The target was a PA14 domain-containing protein from Fusarium.

Target sequence, possibly a single domain: MSSAQGFITSIQPGRFTATFNIDDSVYVFSGDVNPPTQPFQSNSATLEYNSVESLGGFQQFNGIIGSGNEVSFTFSDGTAIKGPLDIPVNPASQVSGTGSWSLN

Starting nanobody, numbered sequentially along the chain: QVQLQESGGGLVQPGGSLRLSCAASGFTDGTTWDSWVRQAPGEGREWVSTIFVGDDSTYYADSVKGRFTIARDNVKNTLYLLMDSLKSDDTAVYYCARRAPGPYGRFYWGQGTQVTVSS

This is the structural model for those sequences.
């Protein structure tokens, strides 16, 4: 299990991006949450992954936004994204979603 | 330099109404979102409402849905929170928060305005 540091930002209702640097590459996950939530942001997010091969293509995830002032997404392949929230989200929302990884 | 200043708080009876204002300076227009957050005595911060600048979509905490309305006046660069049907549980210091536009947008917070709902 490897980890990388990055950030999560939501600038549209129900949509977010999560951005991580690994070596010389930038990995961006663009996702949609259901149900749509208030906007959220984590300036200090952690990506946990088995290999860079799992950071590709279309993905499905479940998550919790707001519990313990954190956001946490778990992908079906065991990849996880989590971080502290810069603004509170209450009550905590259990969400699911889809999205895709893109590479620089 | 970004500055946020809340006003409009005060003492109000249950069932009453207040309008909070948040005057902003130092921001430029762009895709972003503004929020109201409150903190009751001895409690953590609680999100109240958010408005997106781009499409004006609004979000409310369940505890305030149907009673509070968030709005922006882009000409005055002012964020509002219209509070109706106030309850004692709404007693708190209310803060506005604004995310600066851009990929590394920081949150800026005002100093707060006190709302007290007494029966």
């Amino acid at each position: 299990m490897s980890s990388a540091q990055g950030f999560i930002t939501s600038i549209q209702p129900g949509r977010f991006t999560a951005t991580f640097n690994i070596d010389d590459s930038v990995y961006v996950f663009s996702g949609d949450v259901n149900p749509p939530t208030q906007p959220f942001q984590s300036n200090s997010a952690t990506l946990e992954y088995n290999s860079v091969e799992s950071l590709g293509g279309f993905q499905q995830f479940n998550g919790i936004i707001g519990s313990g002032n954190e956001v946490s997404f778990t992908f079906s392949d065991g990849t996880a994204i989590k971080g502290p929230l810069d603004i509170p989200v209450n009550p905590a929302s259990q969400v699911s979603g889809t999205g895709s990884w893109s590479l620089n | 330099q970004v500055q946020l200043q809340e006003s409009g708080g005060g003492l109000v009876q249950p069932g009453g109404s207040l309008r909070l204002s948040c005057a902003a300076s130092g921001f430029t227009d762009g895709t972003t979102w503004d929020s109201w957050v409150r903190q009751a005595p001895g409690e953590g911060r609680e999100w109240v409402s958010t408005i997106f600048v781009g499409d004006d979509s609004t979000y409310y905490a369940d505890s305030v849905k149907g009673r509070f309305t968030i709005a922006r006046d882009n000409v005055k660069n002012t964020l509002y929170l219209l509070m109706d049907s106030l309850k004692s549980d709404d007693t708190a210091v209310y803060y506005c928060a604004r995310r600066a536009p851009g990929p590394y947008g920081r949150f800026y917070w005002g100093q707060g305005t006190q709302v007290t709902v007494s029966s």

All structures were predicted, and every binding outcome was inferred from them rather than measured.

## Mutant 1: S35->T

Binder S35, in CDR1, only grazed target I87. Our model estimated that S35->T left binding essentially unchanged.

T35 rested against I87, probably helped by its extra methyl group. However, binder framework residue W47 lost its contact with target P88 and its backbone hydrogen bond to target N90, which may have offset any benefit. The starting design was kept.

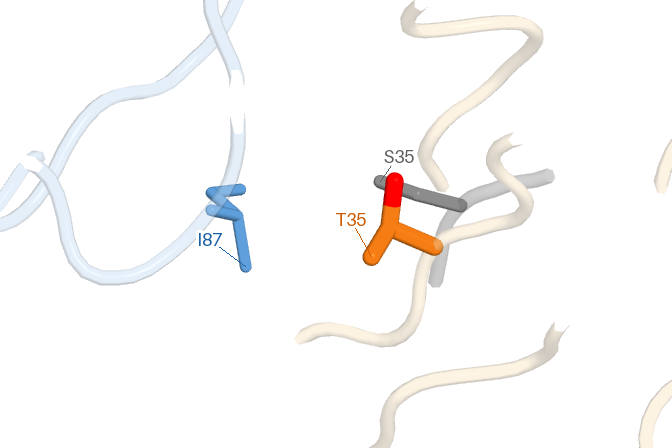
S35->T beside target I87, with the old side chain in gray, the new one in orange and the target in blue. The close-ups each come from a single predicted structure, whose polar contacts are dashed; the text follows the consensus of the predictions, so the two can differ.

## Mutant 2: D29->F, F52->S, F107->I

In the binder, D29 (CDR1) had no steady partner, F52 (CDR2) lay against target I11, Q12, P13 and P39, and F107 (CDR3) met target Q41, D86 and I87. The predicted outcome of these mutations for engagement of the target was a loss.

The mutant could not be placed confidently and was dropped. Replacing both rings may have removed useful nonpolar contact, but the three effects could not be separated.

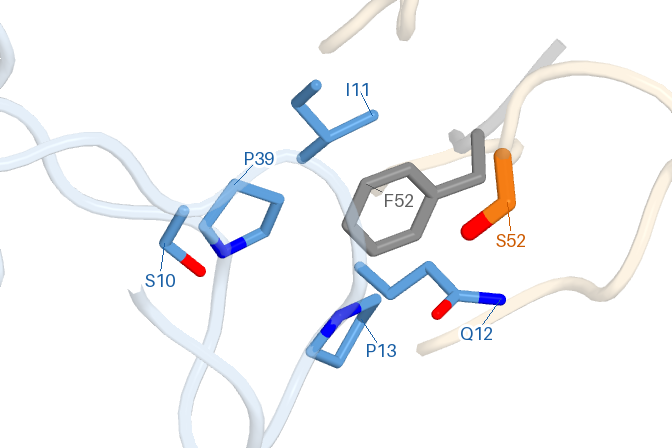
F52->S with target I11, Q12, P13 and P39.

## Mutant 3: T50->S, R99->Y

Binder T50 (CDR2) touched target P39, while binder R99 (CDR3) hydrogen-bonded to the target strand residues T9 and Q41 and leaned on the latter. Binding was modelled for this mutant, and the result was a large loss relative to the best design so far.

No reliable complex emerged. Serine lacks a methyl group that may have served against P39, and a rigid tyrosine may have fitted poorly in place of flexible arginine. Neither mutation was kept.

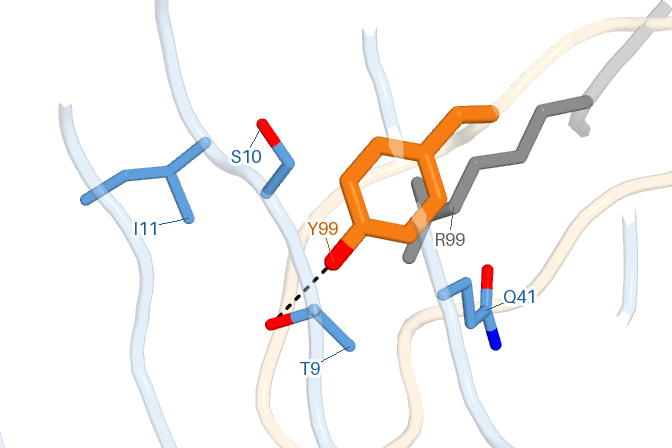
R99->Y with target T9, S10, I11 and Q41.

## Mutant 4: T50->Y, F52->L, S57->Y

All three sites lay in the binder's CDR2. T50 touched target P39, F52 covered target I11, Q12, P13 and P39, and S57 brushed target P13. Our model estimated that the combination greatly diminished binding.

The binder's position became uncertain, and the set was discarded. A bulky tyrosine at 50 could have crowded P39, though the other mutations may also have contributed.

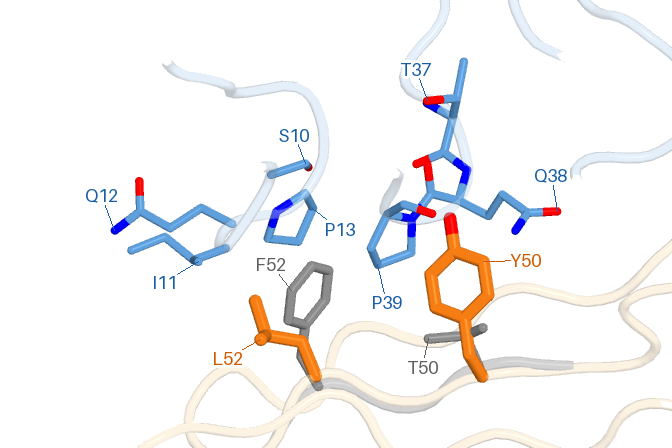
F52->L and T50->Y, overlaid on the earlier design's pose, near target I11, P13, Q38 and P39.

## Mutant 5: T31->Y, S57->I, F107->Y

Binder T31 (CDR1) made no lasting contact, S57 grazed target P13, and F107 sat against target Q41, D86 and I87. The computed outcome for target engagement was no appreciable change.

Y107 kept the same partners, suggesting room for its hydroxyl, while Y31 and I57 made no steady contact. Binder W33 (CDR1) traded target I87 for I11, and binder F52 lost target Q12 and P39. The starting design remained the best so far.

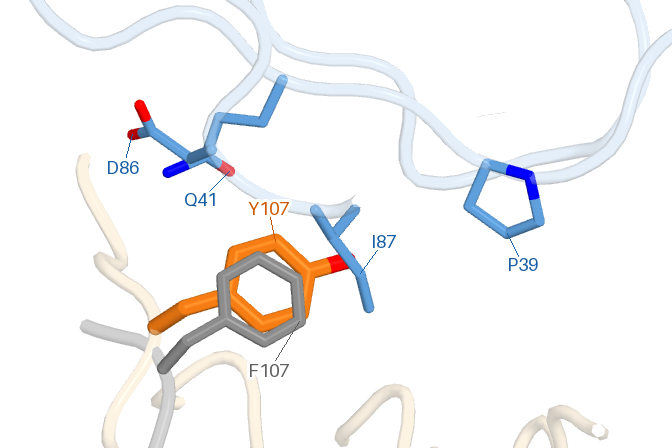
F107->Y with target P39, Q41, D86 and I87.

## Mutant 6: F107->S

This mutation replaced the binder ring that met target Q41, D86 and I87 with a small polar side chain. When binding was modelled, the result was a loss relative to the best design so far.

No dependable placement was found, and F107 was retained. Serine was probably too small or too polar to maintain packing at this site.

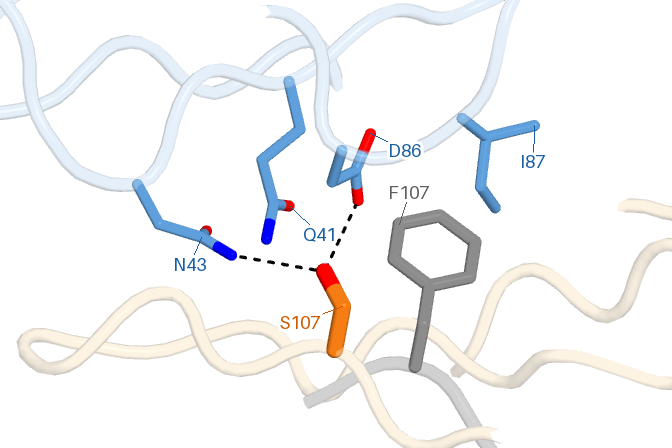
F107->S with target Q41, N43, D86 and I87.

## Mutant 7: Y104->R

Binder Y104, in CDR3, rested on the target strand residue F7. Our model estimated that Y104->R boosted binding.

R104 kept the F7 contact and formed hydrogen bonds with target N43, involving the backbone of each residue. Binder P103 also reached F7. In the binder framework, the R45 backbone bonded to target N90, while W47 switched to a backbone-to-backbone bond with N90 and lost target P88. Arginine likely suited the site because its long chain can lie along an aromatic ring while its tip donates hydrogen bonds. Y104->R was carried forward.

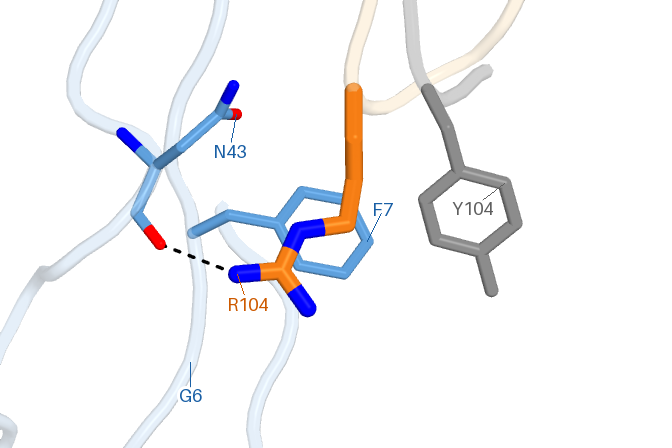
Y104->R with target G6, F7 and N43.

## Mutant 8: T32->Y

Binder T32, in CDR1, had no consistent contact with the target. The predicted outcome of T32->Y for engagement was a large loss.

The complex could not be modelled with confidence, and the old contacts offered no explanation. The large ring may have disturbed the loop around neighbouring W33. T32 stayed.

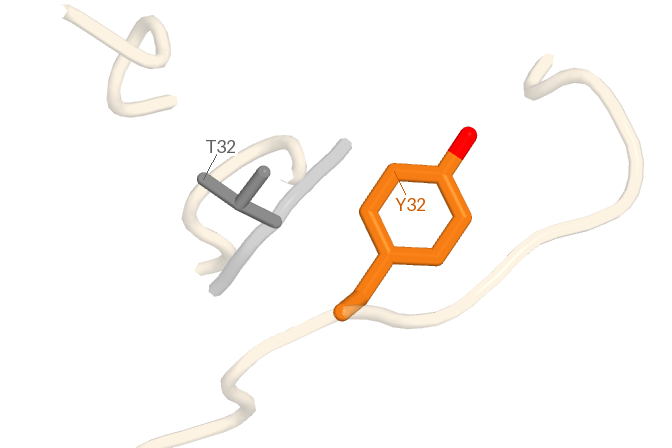
T32->Y, with no target residue near enough to be drawn.

## Mutant 9: T32->Y, F52->I, R99->L

In the best design so far, binder T32 had no steady partner, F52 touched target Q12, P13 and P39, and R99 hydrogen-bonded to target T9 and Q41. Binding was computed for the triple mutant, and the result was a large loss against that design.

No trustworthy arrangement was found, and the mutant was dropped. T32->Y had been very damaging alone and could account for this, so little could be inferred about the other two mutations.

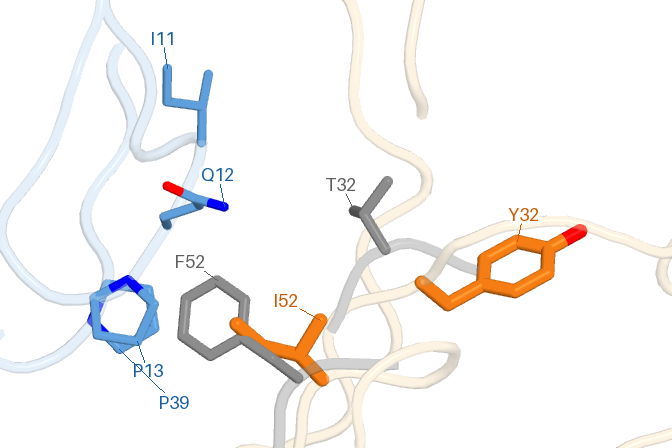
F52->I and T32->Y, overlaid on the earlier design's pose, with target I11, Q12, P13 and P39.

## Mutant 10: F52->I, R99->L, F107->L

Branched aliphatic side chains replaced binder F52, which touched target Q12, P13 and P39, R99, which bonded to target T9 and Q41, and F107, which met target Q41, D86 and I87. Our model estimated that together they boosted binding.

I52 only skimmed I11 and P39, L99 lay against Q41, and L107 touched D86. Binder T32 and W33 both gained contact with target I11, and W33 regained a hydrogen bond to the target S10 backbone. Backbone hydrogen bonds from binder R45 and W47 to target N90, and from binder R104 to target N43, were lost.

The smaller side chains may have let CDR1 settle closer to the target, although no single mutation could be credited. All three were carried forward, and the result further implicated T32->Y in mutant 9.

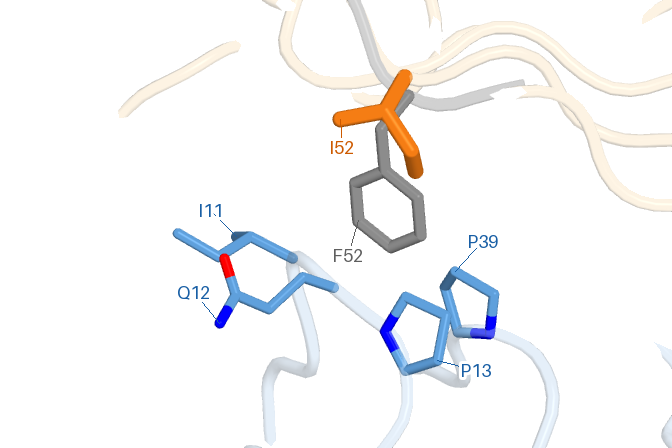
F52->I with target I11, Q12, P13 and P39.

## Mutant 11: T32->Y

Binder T32 now rested against target I11. In this background, the modelled outcome of T32->Y for target engagement was a large loss.

The binder again had no reliable placement, and T32 was kept. Tyrosine had been harmful whether or not threonine touched I11, suggesting a problem of bulk or loop shape beyond the loss of that contact.

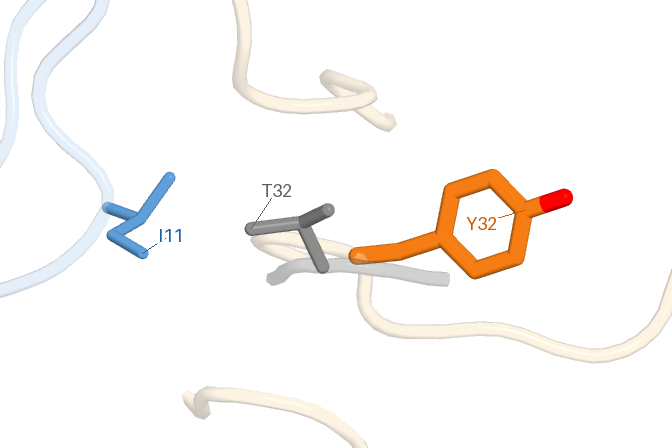
T32->Y, overlaid on the earlier design's pose, beside target I11.

## Mutant 12: W33->Q

Binder W33 hydrogen-bonded to the target S10 backbone and nestled among target I11, P39 and I87. Binding was modelled for W33->Q, and the result fell far below the best design so far.

No convincing complex was predicted, so W33 stayed. Glutamine can donate a hydrogen bond, but it probably could not replace the broad indole surface that bridged these nonpolar residues.

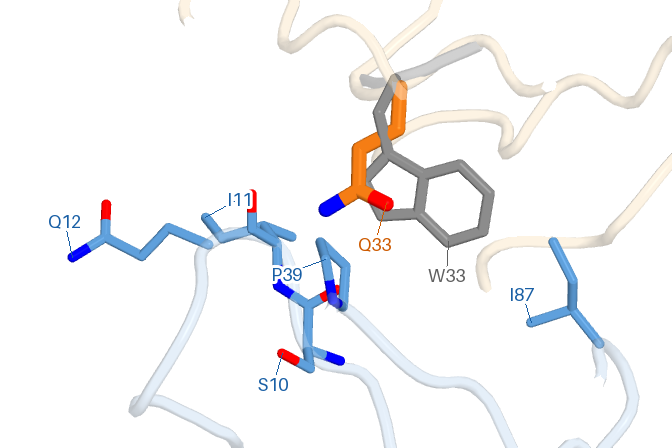
W33->Q, overlaid on the earlier design's pose, with target S10, I11, P39 and I87.

## Mutant 13: W33->H

Histidine replaced the same binder tryptophan, offering an aromatic ring and an NH group toward target S10, I11, P39 and I87. Our model estimated that W33->H sharply diminished binding.

The binding geometry was again uncertain, and the mutation was rejected. The smaller, more polar ring likely could not span the site as tryptophan did.

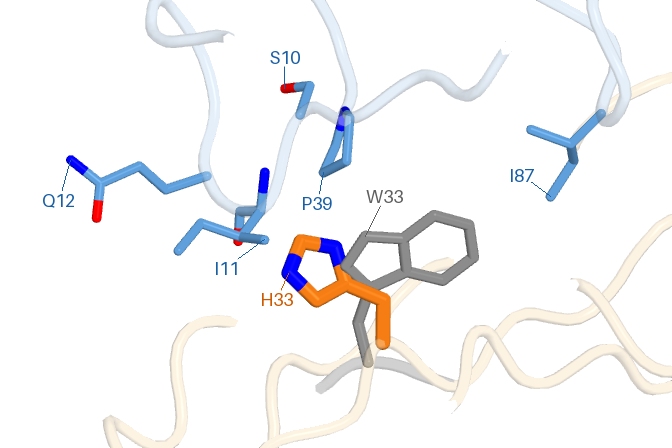
W33->H, overlaid on the earlier design's pose, with target S10, I11, P39 and I87.

## Mutant 14: R104->F

Binder R104 lay against target F7 and N43 and hydrogen-bonded to the side chain and backbone of N43. Its own backbone bonded to target T9 and Q41. The predicted outcome of R104->F for engagement was a loss.

F104 retained only the F7 contact. Like the original tyrosine, it offered packing without bonds to N43, which suggested that polar contacts gave arginine its advantage. R104 was kept.

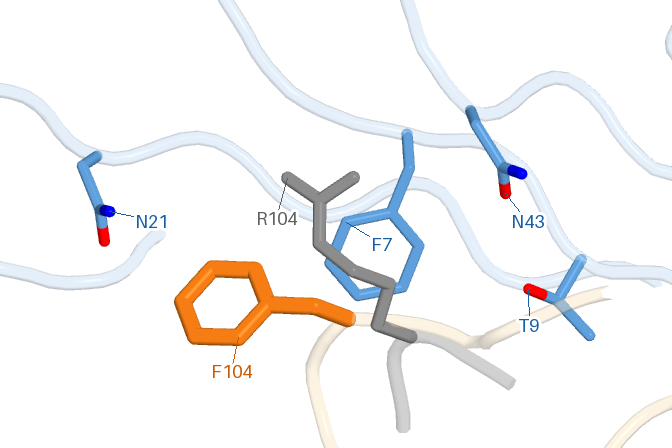
R104->F with target F7, T9, N21 and N43.

## Mutant 15: D29->F, G54->D

Neither binder D29 (CDR1) nor G54 (CDR2) touched the target consistently. Binding was computed for the double mutant, and the result was a gain over the best design so far.

F29 and D54 made no steady contact either, and the binder R104 backbone lost its bonds to target T9 and Q41. The contacts therefore did not explain the gain, though an effect on loop conformation was possible. Both mutations were carried forward, with their separate contributions unknown.

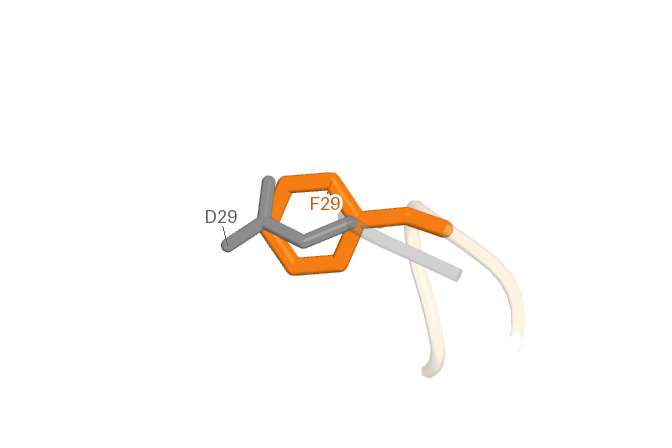
D29->F, with no target residue near enough to be drawn.

## Mutant 16: W33->I, T50->F, G105->T

Binder W33 bonded to the target S10 backbone and touched target I11, P39, F40 and I87. Binder T50 met P39, and the backbone of binder G105 (CDR3) bonded to target Q41. Our model estimated that these mutations greatly diminished binding.

The mutant had no well-defined position and was discarded. Isoleucine lacks the indole NH, phenylalanine may have crowded P39, and threonine may have strained a turn suited to glycine. Any of these could have contributed.

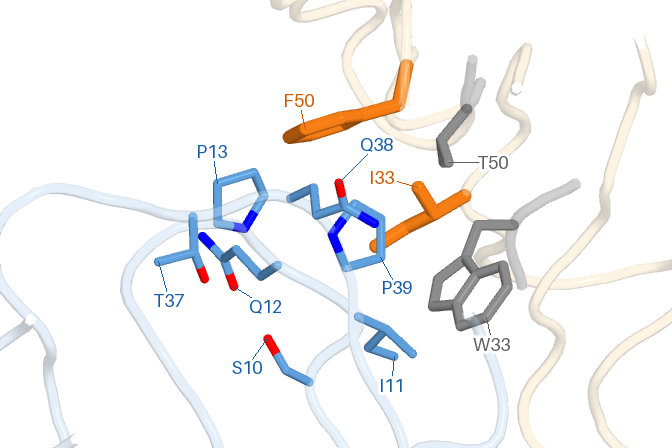
W33->I and T50->F with target S10, I11, Q38 and P39.

## The best design overall

Mutant 15 was the best design, carrying D29->F, F52->I, G54->D, R99->L, Y104->R and F107->L. It was predicted to bind far better than the starting nanobody, and its interface was modelled with confidence.

Final sequence: QVQLQESGGGLVQPGGSLRLSCAASGFTFGTTWDSWVRQAPGEGREWVSTIIVDDDSTYYADSVKGRFTIARDNVKNTLYLLMDSLKSDDTAVYYCARLAPGPRGRLYWGQGTQVTVSS

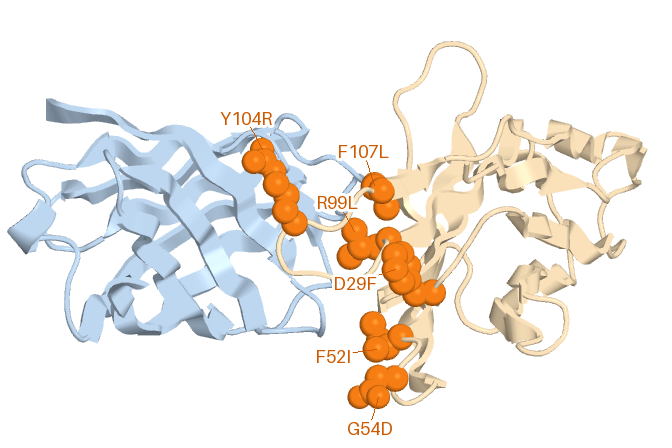
The final complex, with the target in pale blue, the binder in pale orange and side chains that differ from the start as orange spheres.

## What the predictions favored

The clearest preferences were at binder positions 33 and 104. Tryptophan at 33 covered target I11, P39, F40 and I87 while bonding to the S10 backbone. Arginine at 104 combined packing against target F7 with hydrogen bonds to N43.

Around these, binder T32, T50 and Y59 met target I11, P39 and P13 respectively, and the backbones of binder P103 and G105 bonded to target T9 and Q41. Binder framework residues V37, R45, W47 and W109 lined the target loop containing I87, P88 and N90, but were never mutated. Medium-sized aliphatic residues at binder 52, 99 and 107 were favored as a set, and F29 with D54 as an unexplained pair.

The predictions argued against tyrosine at binder 32, glutamine or histidine at 33, phenylalanine or tyrosine at 104, and serine at 107. They also leaned toward keeping T50 and G105, although these were only changed alongside other residues.